Fitting a nanobody to an acyl-CoA thioesterase

How can a binder cover oily side chains without stranding the polar groups among them? This site on an acyl-CoA thioesterase from an Actinomycetota bacterium mixes both across helix, strand and loop, and any polar group that loses its water needs a new partner.

The target sequence is: MRWSDMDALGHVHNAAFLNYFELARAQLVFSALRLPGDYGIGLVVRRHEIDYVRQLIYRPTPVAVETSVAAVGRTSLTLTGWVGEPDEDIRYATITTVLVAVDPSAGAAVGIPDPIREALLADSGEN

The starting nanobody is: QVQLQESGGGLVQAGGSLRLSCATSTHISSFYGMAWFRQAPGKEREFVAVLVNAVDITDYANSVKNRFTISRDNAKNTVYLQMNSLKPEDTAVYYCAATNYYFWGGSEKLYNNWGQGTQVTVSS

In silico complex, binder last:
């Protein structure tokens, strides 16, 4: 945790949870991108939906962040995730994120190529 | 309009070193990734190195791995390419690029901001 992650009451800012989820999401997506080949397709975030379940007090020890693939549509990827305790059933926030595959030269949504779809589905349930 | 400006190119003997700089007009953290590409005469532009800002991860083309290092200085809004053990085949115009996409591979179309390039010439 960083000093900038705290509000005036020593609680972790709601905005800091977005940063935690961003890191986990990037690690998941870049894990899938280790496939051979270059597809020329980017993902952009279309939507986040976040529930702030429990206040998190600043501490030096790490929290657990988990992200997984919830669905892979034709042009979209839906991820779910949570921030919580590593060894306990305690959660601070949950998220659902929708990303859309785009071809930057066309500026439009495109189908997720089969090799990427297979990689994302194979990583489902892992972090 | 984001501006990227490369500098530090020049003429160097084989086995020598150069450090390229890419200054940005915005904070580097505003991009998911920053990369270096190069284009040798008569060839297509090719991927060299990338820094993925969100996860602070780097990756390199096989031809430059262990010889080149990409790094950044956030306070100066600058990305660097340290090039060691230079070879004549490293001769090219080197371009800095940035992207706001989660991206797959080294395709140049995934980078939506480009510098004008700096020449690196490695003599044998």
């Amino acid at each position: 945790m960083r000093w900038s992650d705290m509000d005036a009451l020593g609680h972790v800012h709601n905005a800091a949870f977005l940063n935690y989820f961003e890191l986990a999401r990037a690690q998941l997506v870049f894990s899938a991108l280790r496939l051979p080949g270059d597809y020329g397709i980017g993902l952009v975030v279309r939507r986040h939906e976040i529930d702030y379940v429990r206040q998190l007090i600043y501490r030096p020890t790490p929290v657990a962040v988990e992200t997984s693939v919830a669905a892979v549509g034709r042009t979209s990827l839906t991820l779910t995730g949570w921030v919580g305790e590593p060894d306990e059933d305690i959660r601070y926030a949950t998220i659902t994120t929708v990303l859309v595959a785009v071809d930057p030269s066309a500026g439009a949504a495109v189908g997720i190529p089969d090799p990427i779809r297979e990689a994302l589905l194979a990583d489902s349930g892992e972090n | 309009q984001v501006q990227l400006q490369e500098s530090g190119g020049g003429l160097v003997q084989a086995g020598g070193s150069l450090r390229l700089s890419c200054a940005t007009s915005t904070h580097i953290s505003s991009f998911y990734g920053m990369a270096w590409f190069r284009q040798a005469p008569g060839k297509e532009r090719e991927f060299v190195a990338v820094l993925v800002n969100a996860v602070d991860i780097t990756d390199y083309a096989n031809s430059v791995k262990n010889r080149f290092t990409i790094s950044r200085d956030n306070a100066k809004n600058t990305v660097y390419l340290q090039m060691n053990s230079l070879k004549p085949e490293d001769t090219a115009v080197y371009y800095c690029a940035a992207t706001n996409y989660y991206f797959w591979g080294g395709s140049e179309k995934l980078y939506n901001n480009w510098g004008q390039g700096t020449q690196v010439t490695v003599s044998s």

All structures and changes in binding here come from computation, not experiment. Numbering runs sequentially along each chain rather than by an antibody scheme. Substitutions are always in the binder, and each mutant is compared with its parent, the best design so far, which stays until a mutant beats it.

Problem: What does Val55→Ile do in CDR2?

Solution: Predicted binding is essentially unchanged. Isoleucine keeps valine's contacts with the target's helical Ala26 and Gln27 and reaches Phe30. Binder Trp104 loses target Leu33, perhaps offsetting that gain.

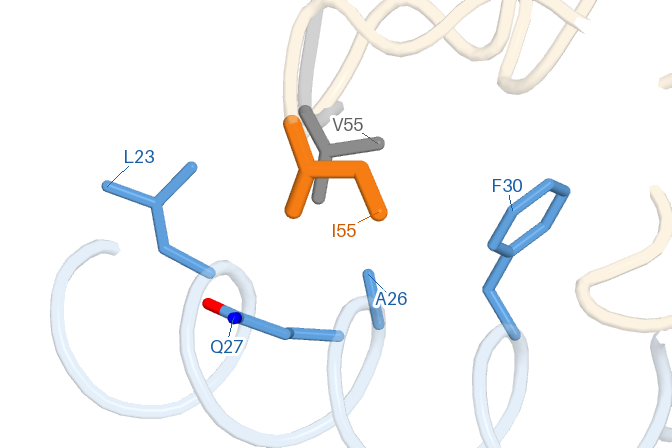
Val55→Ile, with the old side chain gray, the new one orange, and target Ala26, Gln27 and Phe30 blue. Each close-up shows one of several predicted models, with close polar atoms joined by dashes; the text counts only contacts that most of the models share.

Problem: How does Lys109→Leu/Leu110→Arg fare in CDR3?

Solution: It underperforms in silico, and the mutant cannot be placed reliably. In the parent, Lys109 forms a salt bridge with target Asp103, while Leu110 lies against target Gly40, Ile41 and Pro104. Removing the bridge or bringing charge to that nonpolar patch could be responsible.

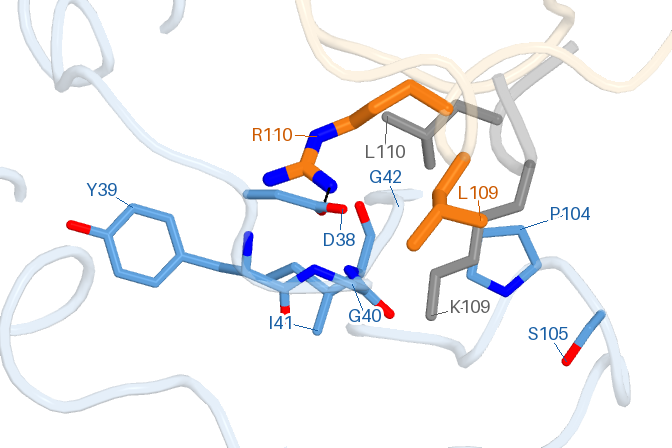
Lys109→Leu/Leu110→Arg beside target Gly40, Ile41 and Pro104.

Problem: What follows from Phe103→Tyr/Leu110→Asp, also in CDR3?

Solution: Predicted binding is greatly reduced, with no dependable bound structure. The parent's Phe103 only grazes target Phe30, Leu33 and Ile41. Burying aspartate where leucine sat is probably costly, though the tyrosine may contribute.

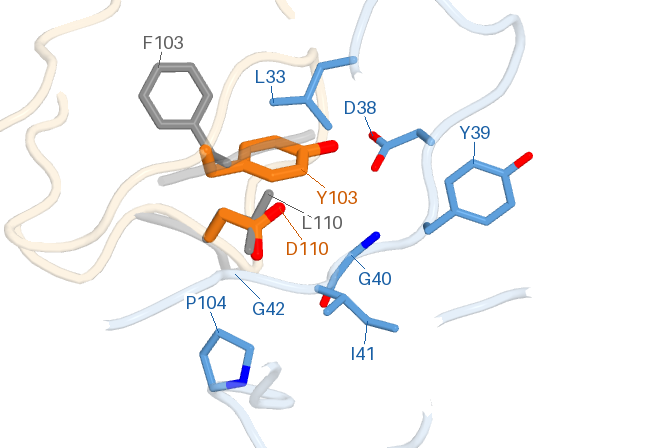
Phe103→Tyr/Leu110→Asp laid onto the parent's pose, near target Leu33, Ile41 and Pro104.

Problem: And Phe103→Trp/Leu110→His?

Solution: This mutant comes out far behind in the prediction, its placement uncertain. Polar histidine may suit leucine's patch poorly, but its effect cannot be separated from that of the larger ring at 103.

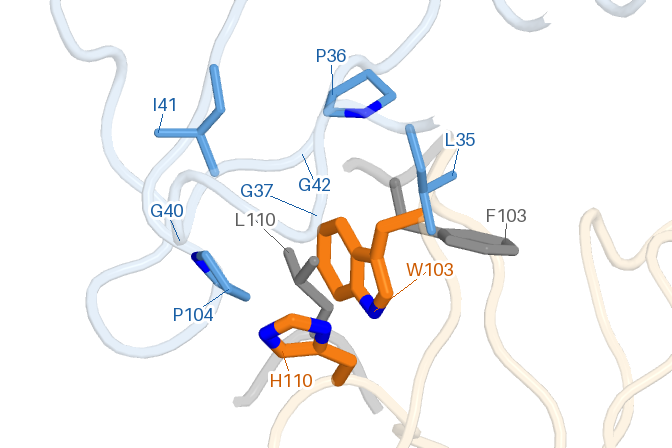
Phe103→Trp/Leu110→His with target Leu35, Ile41 and Pro104.

Problem: What about Tyr102→Ile/Leu110→Phe in CDR3?

Solution: It outperforms in silico and becomes the parent. Ile102 gives up tyrosine's hydrogen bond to target Arg25, but keeps the backbone hydrogen bond to target Leu43 and adds contact with nearby Val45. Phe110 covers leucine's patch plus target Gly42. A flat ring plausibly suits the exposed backbone of glycines, although either substitution could supply the gain.

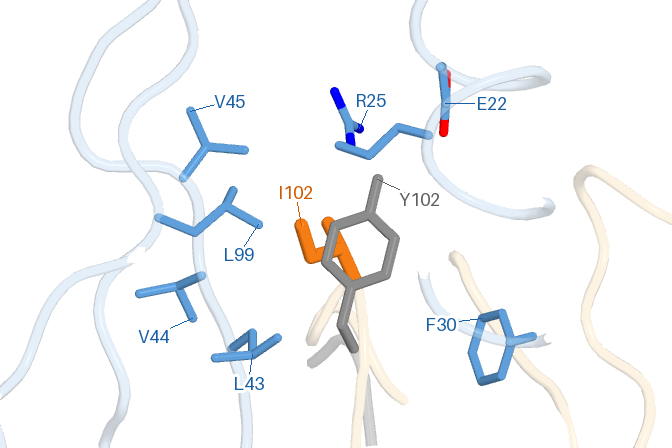
Tyr102→Ile among target Arg25, Leu43, Val45 and Leu99.

Problem: Where does Asn53→Ile/Phe110→Leu land?

Solution: It falls behind in the prediction. Neither residue at CDR2 position 53 holds a stable contact, while Leu110 loses target Gly42, so the missing ring is the likelier cause.

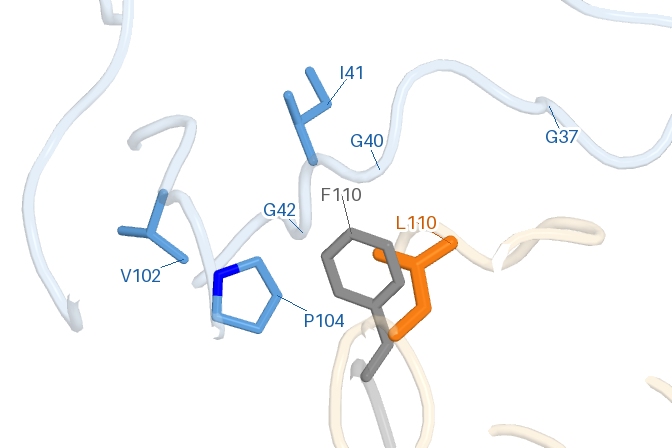
Phe110→Leu beside target Gly40, Ile41, Gly42 and Pro104.

Problem: What is the effect of Gly106→Ile in CDR3?

Solution: It is predicted to be tolerated. Glycine skims target Pro36 and Gly37, and isoleucine skims Gly37 and Asp38, apparently finding little to grip.

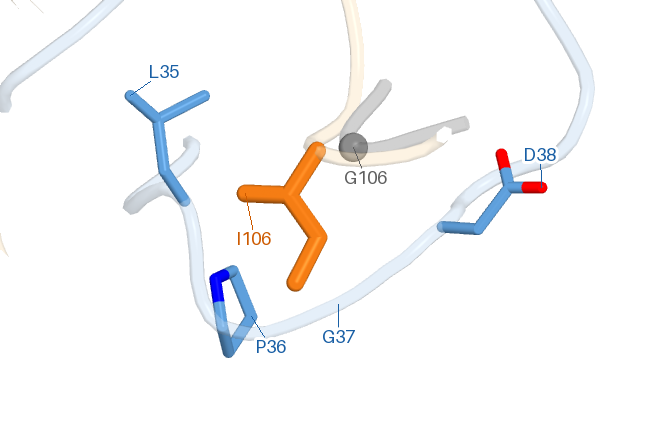
Gly106→Ile near target Pro36, Gly37 and Asp38.

Problem: How does Phe103→Gly/Phe110→Leu compare?

Solution: It finishes about level in the prediction. In this parent, Phe103 nestles among target Val29, Phe30, Leu33, Leu35, Tyr39 and Leu43. Glycine surrenders nearly all of that, and Leu110 makes only glancing contact. However, the binder shifts and its Asp59 forms a salt bridge with target Arg34, which may compensate.

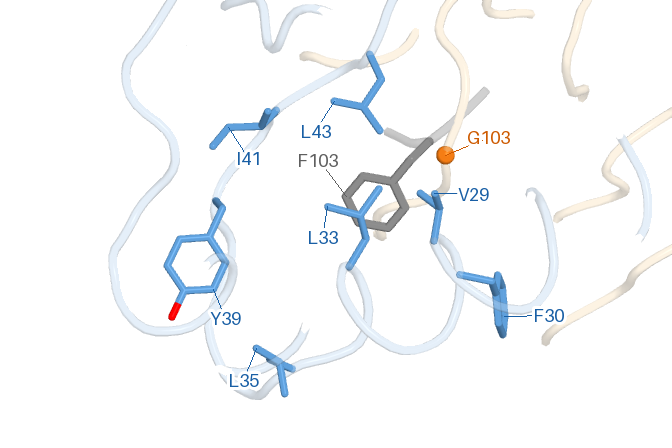
Phe103→Gly with target Val29, Phe30, Leu33 and Tyr39.

Problem: What happens with Tyr101→Phe/Trp104→Arg in CDR3?

Solution: The pair is predicted to be damaging. Phe101 retains target Val44, Val102 and Pro104 but loses Gly42. Arg104 touches target Phe30, as tryptophan did, yet brings its positive charge close to target Arg34, so repulsion may play a part.

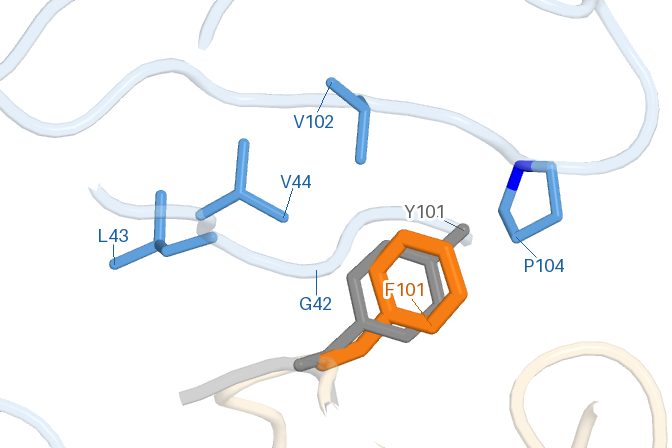
Tyr101→Phe beside target Gly42, Val44, Val102 and Pro104.

Problem: What does Tyr32→Val/Val55→Ile do?

Solution: Predicted binding is improved, and both substitutions carry forward. In CDR1, Val32 drops tyrosine's contact with target Glu22, while in CDR2 the longer Ile55 reaches target Phe30. Ile55 alone was neutral in the starting design, so the gain may depend on Val32 or the altered CDR3.

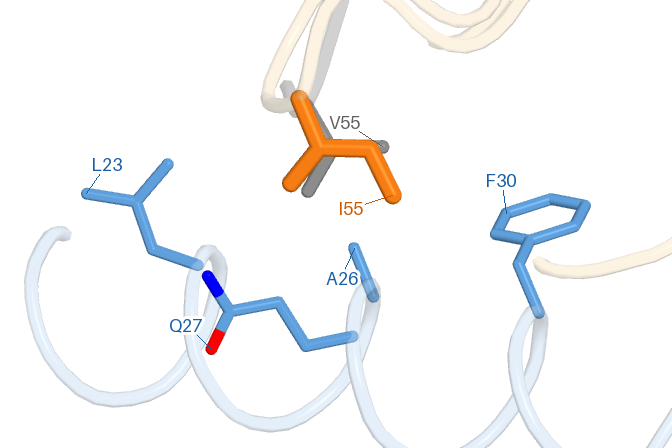
Val55→Ile against target Ala26, Gln27 and Phe30.

Problem: How does Phe110→Ile fare?

Solution: The mutant underperforms in silico. Isoleucine merely brushes target Gly40, Ile41, Gly42 and Pro104, where phenylalanine sat snugly. Hydrophobicity alone seems insufficient here.

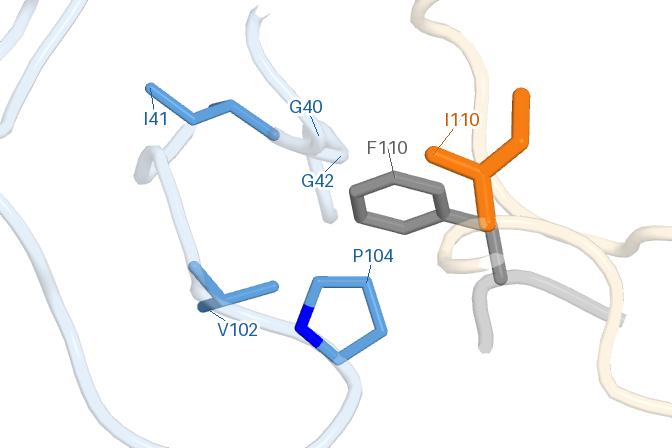
Phe110→Ile near target Gly40, Ile41, Gly42 and Pro104.

Problem: What about Phe103→Trp alone?

Solution: Predicted binding hardly changes. Tryptophan trades target Leu35 and Tyr39 for Ile41 and Ile116 and donates a hydrogen bond to the target's Leu33 backbone. This tolerance casts suspicion on His110 in the earlier pairing, though the parent differed.

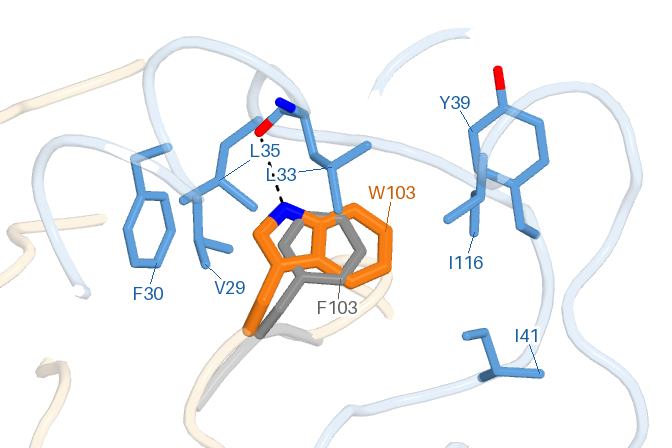
Phe103→Trp among target Phe30, Leu33, Ile41 and Ile116.

Problem: What results from Tyr101→Arg/Phe103→Tyr?

Solution: It is predicted to be severely damaging, and no reliable complex emerges. Both parent rings rest on largely nonpolar surfaces, where a charge or an added hydroxyl could be hard to bury. Neither substitution can be singled out.

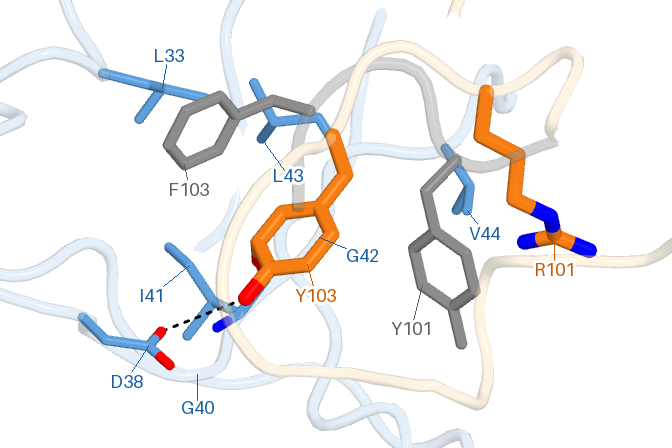
Tyr101→Arg/Phe103→Tyr with target Leu33, Gly42, Leu43 and Val44.

Problem: Where does Phe110→Val land?

Solution: It comes out behind in the prediction. Valine keeps target Gly40, Ile41 and Pro104 but misses Gly42, again suggesting that this patch rewards breadth.

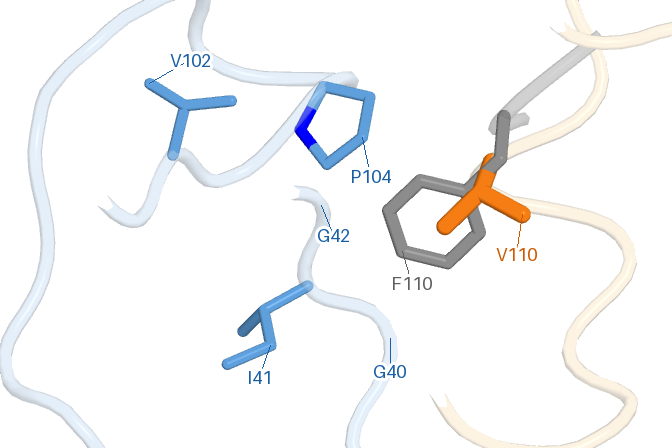
Phe110→Val beside target Gly40, Ile41, Gly42 and Pro104.

Problem: How does Ile55→Thr/Gly105→Asn compare?

Solution: Predicted binding is sharply reduced. The smaller, more polar Thr55 exchanges target Phe30 for Leu23. In CDR3, Asn105 hydrogen-bonds to the backbone of target Gly37, which glycine only grazed. These contacts scarcely explain so large a drop; the loop may need glycine's flexibility.

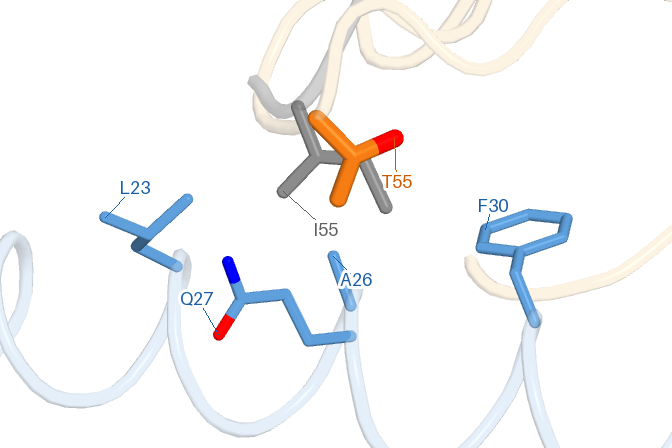
Ile55→Thr near target Leu23, Ala26, Gln27 and Phe30.

Problem: What follows from Ile102→Val/Phe110→Met?

Solution: The pair underperforms in silico. The binder's shorter Val102 keeps target Leu43 and Leu99 but loses Arg25, Val44 and Val45, while its Met110 misses target Gly42. Either loss of packing could matter.

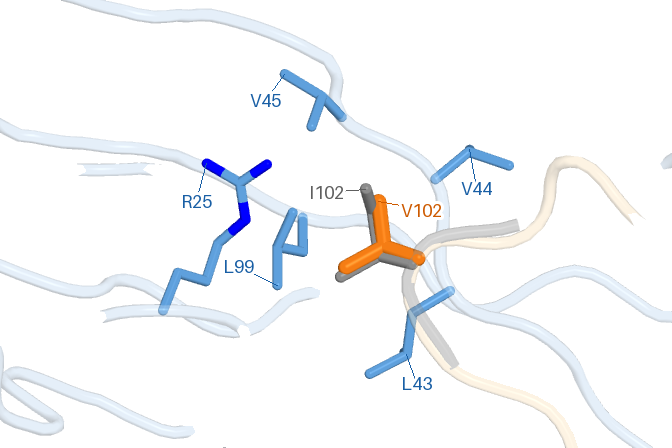
Ile102→Val among target Arg25, Leu43, Val45 and Leu99.

Problem: What does Ile102→Tyr do?

Solution: It is predicted to be advantageous, making this mutant the parent. Tyrosine gives up target Val44 and Val45, but lies against the helix at Ala26, Val29 and Phe30 and hydrogen-bonds to target Glu22 and Arg25. The earlier gain from Tyr102→Ile/Leu110→Phe therefore probably came from Phe110.

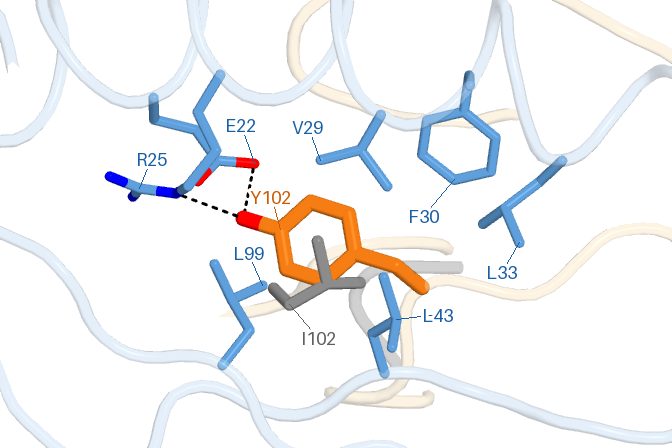
Ile102→Tyr with target Glu22, Arg25, Val29 and Phe30.

Problem: How does Ser29→Val/Tyr102→Phe fare?

Solution: It trails far behind in the prediction. Phe102 preserves most of the ring's packing but loses the hydrogen bonds to target Glu22 and Arg25. In CDR1, Val29 loses only serine's faint touch on target Asn19. The missing hydroxyl is the likelier cause, though it is not tested alone.

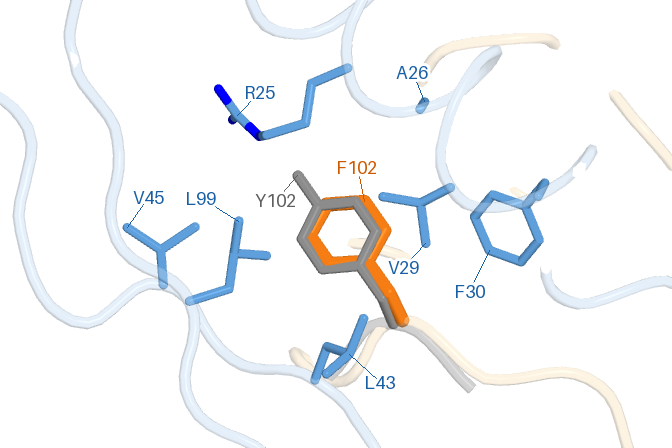
Tyr102→Phe among target Arg25, Ala26, Phe30 and Leu43.

The best design overall carries Tyr32→Val/Val55→Ile/Leu110→Phe, with Tyr102 restored, and far outperforms the starting nanobody in silico.

Its sequence is: QVQLQESGGGLVQAGGSLRLSCATSTHISSFVGMAWFRQAPGKEREFVAVLVNAIDITDYANSVKNRFTISRDNAKNTVYLQMNSLKPEDTAVYYCAATNYYFWGGSEKFYNNWGQGTQVTVSS

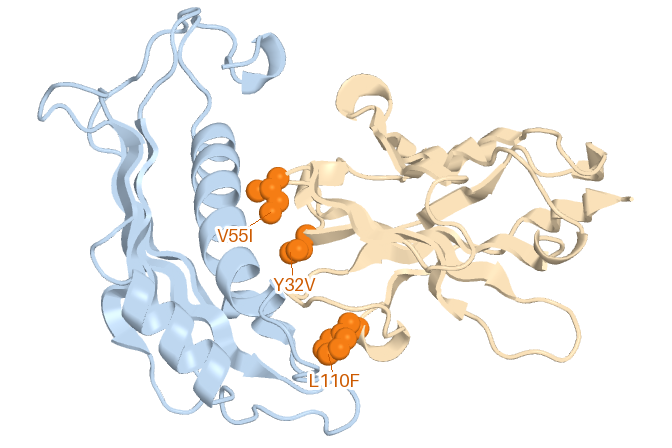
The final complex, with the target pale blue, the binder pale orange and side chains that differ from the start as orange spheres.

For this target, the predictions favor an interface carried by CDR3. Binder position 102 does best with tyrosine, which pairs its backbone with target Leu43, buries its ring and hydrogen-bonds to target Glu22 and Arg25. Position 110 prefers phenylalanine's broad face against target Ile41, Gly42 and Pro104. In support, the best design sets aromatic Tyr101 on target Val44, Trp104 and nonpolar Ile55 on target Phe30, and positive Lys109 beside target Asp103. Binder positions 103 and 106 allow some variation.

The predictions disfavor smaller aliphatic side chains at binder position 110. On the weaker evidence of paired substitutions, they also advise against charged or polar residues there, arginine at 101 or 104, tyrosine at 103, threonine at 55 together with asparagine at 105, and removing the hydroxyl of Tyr102.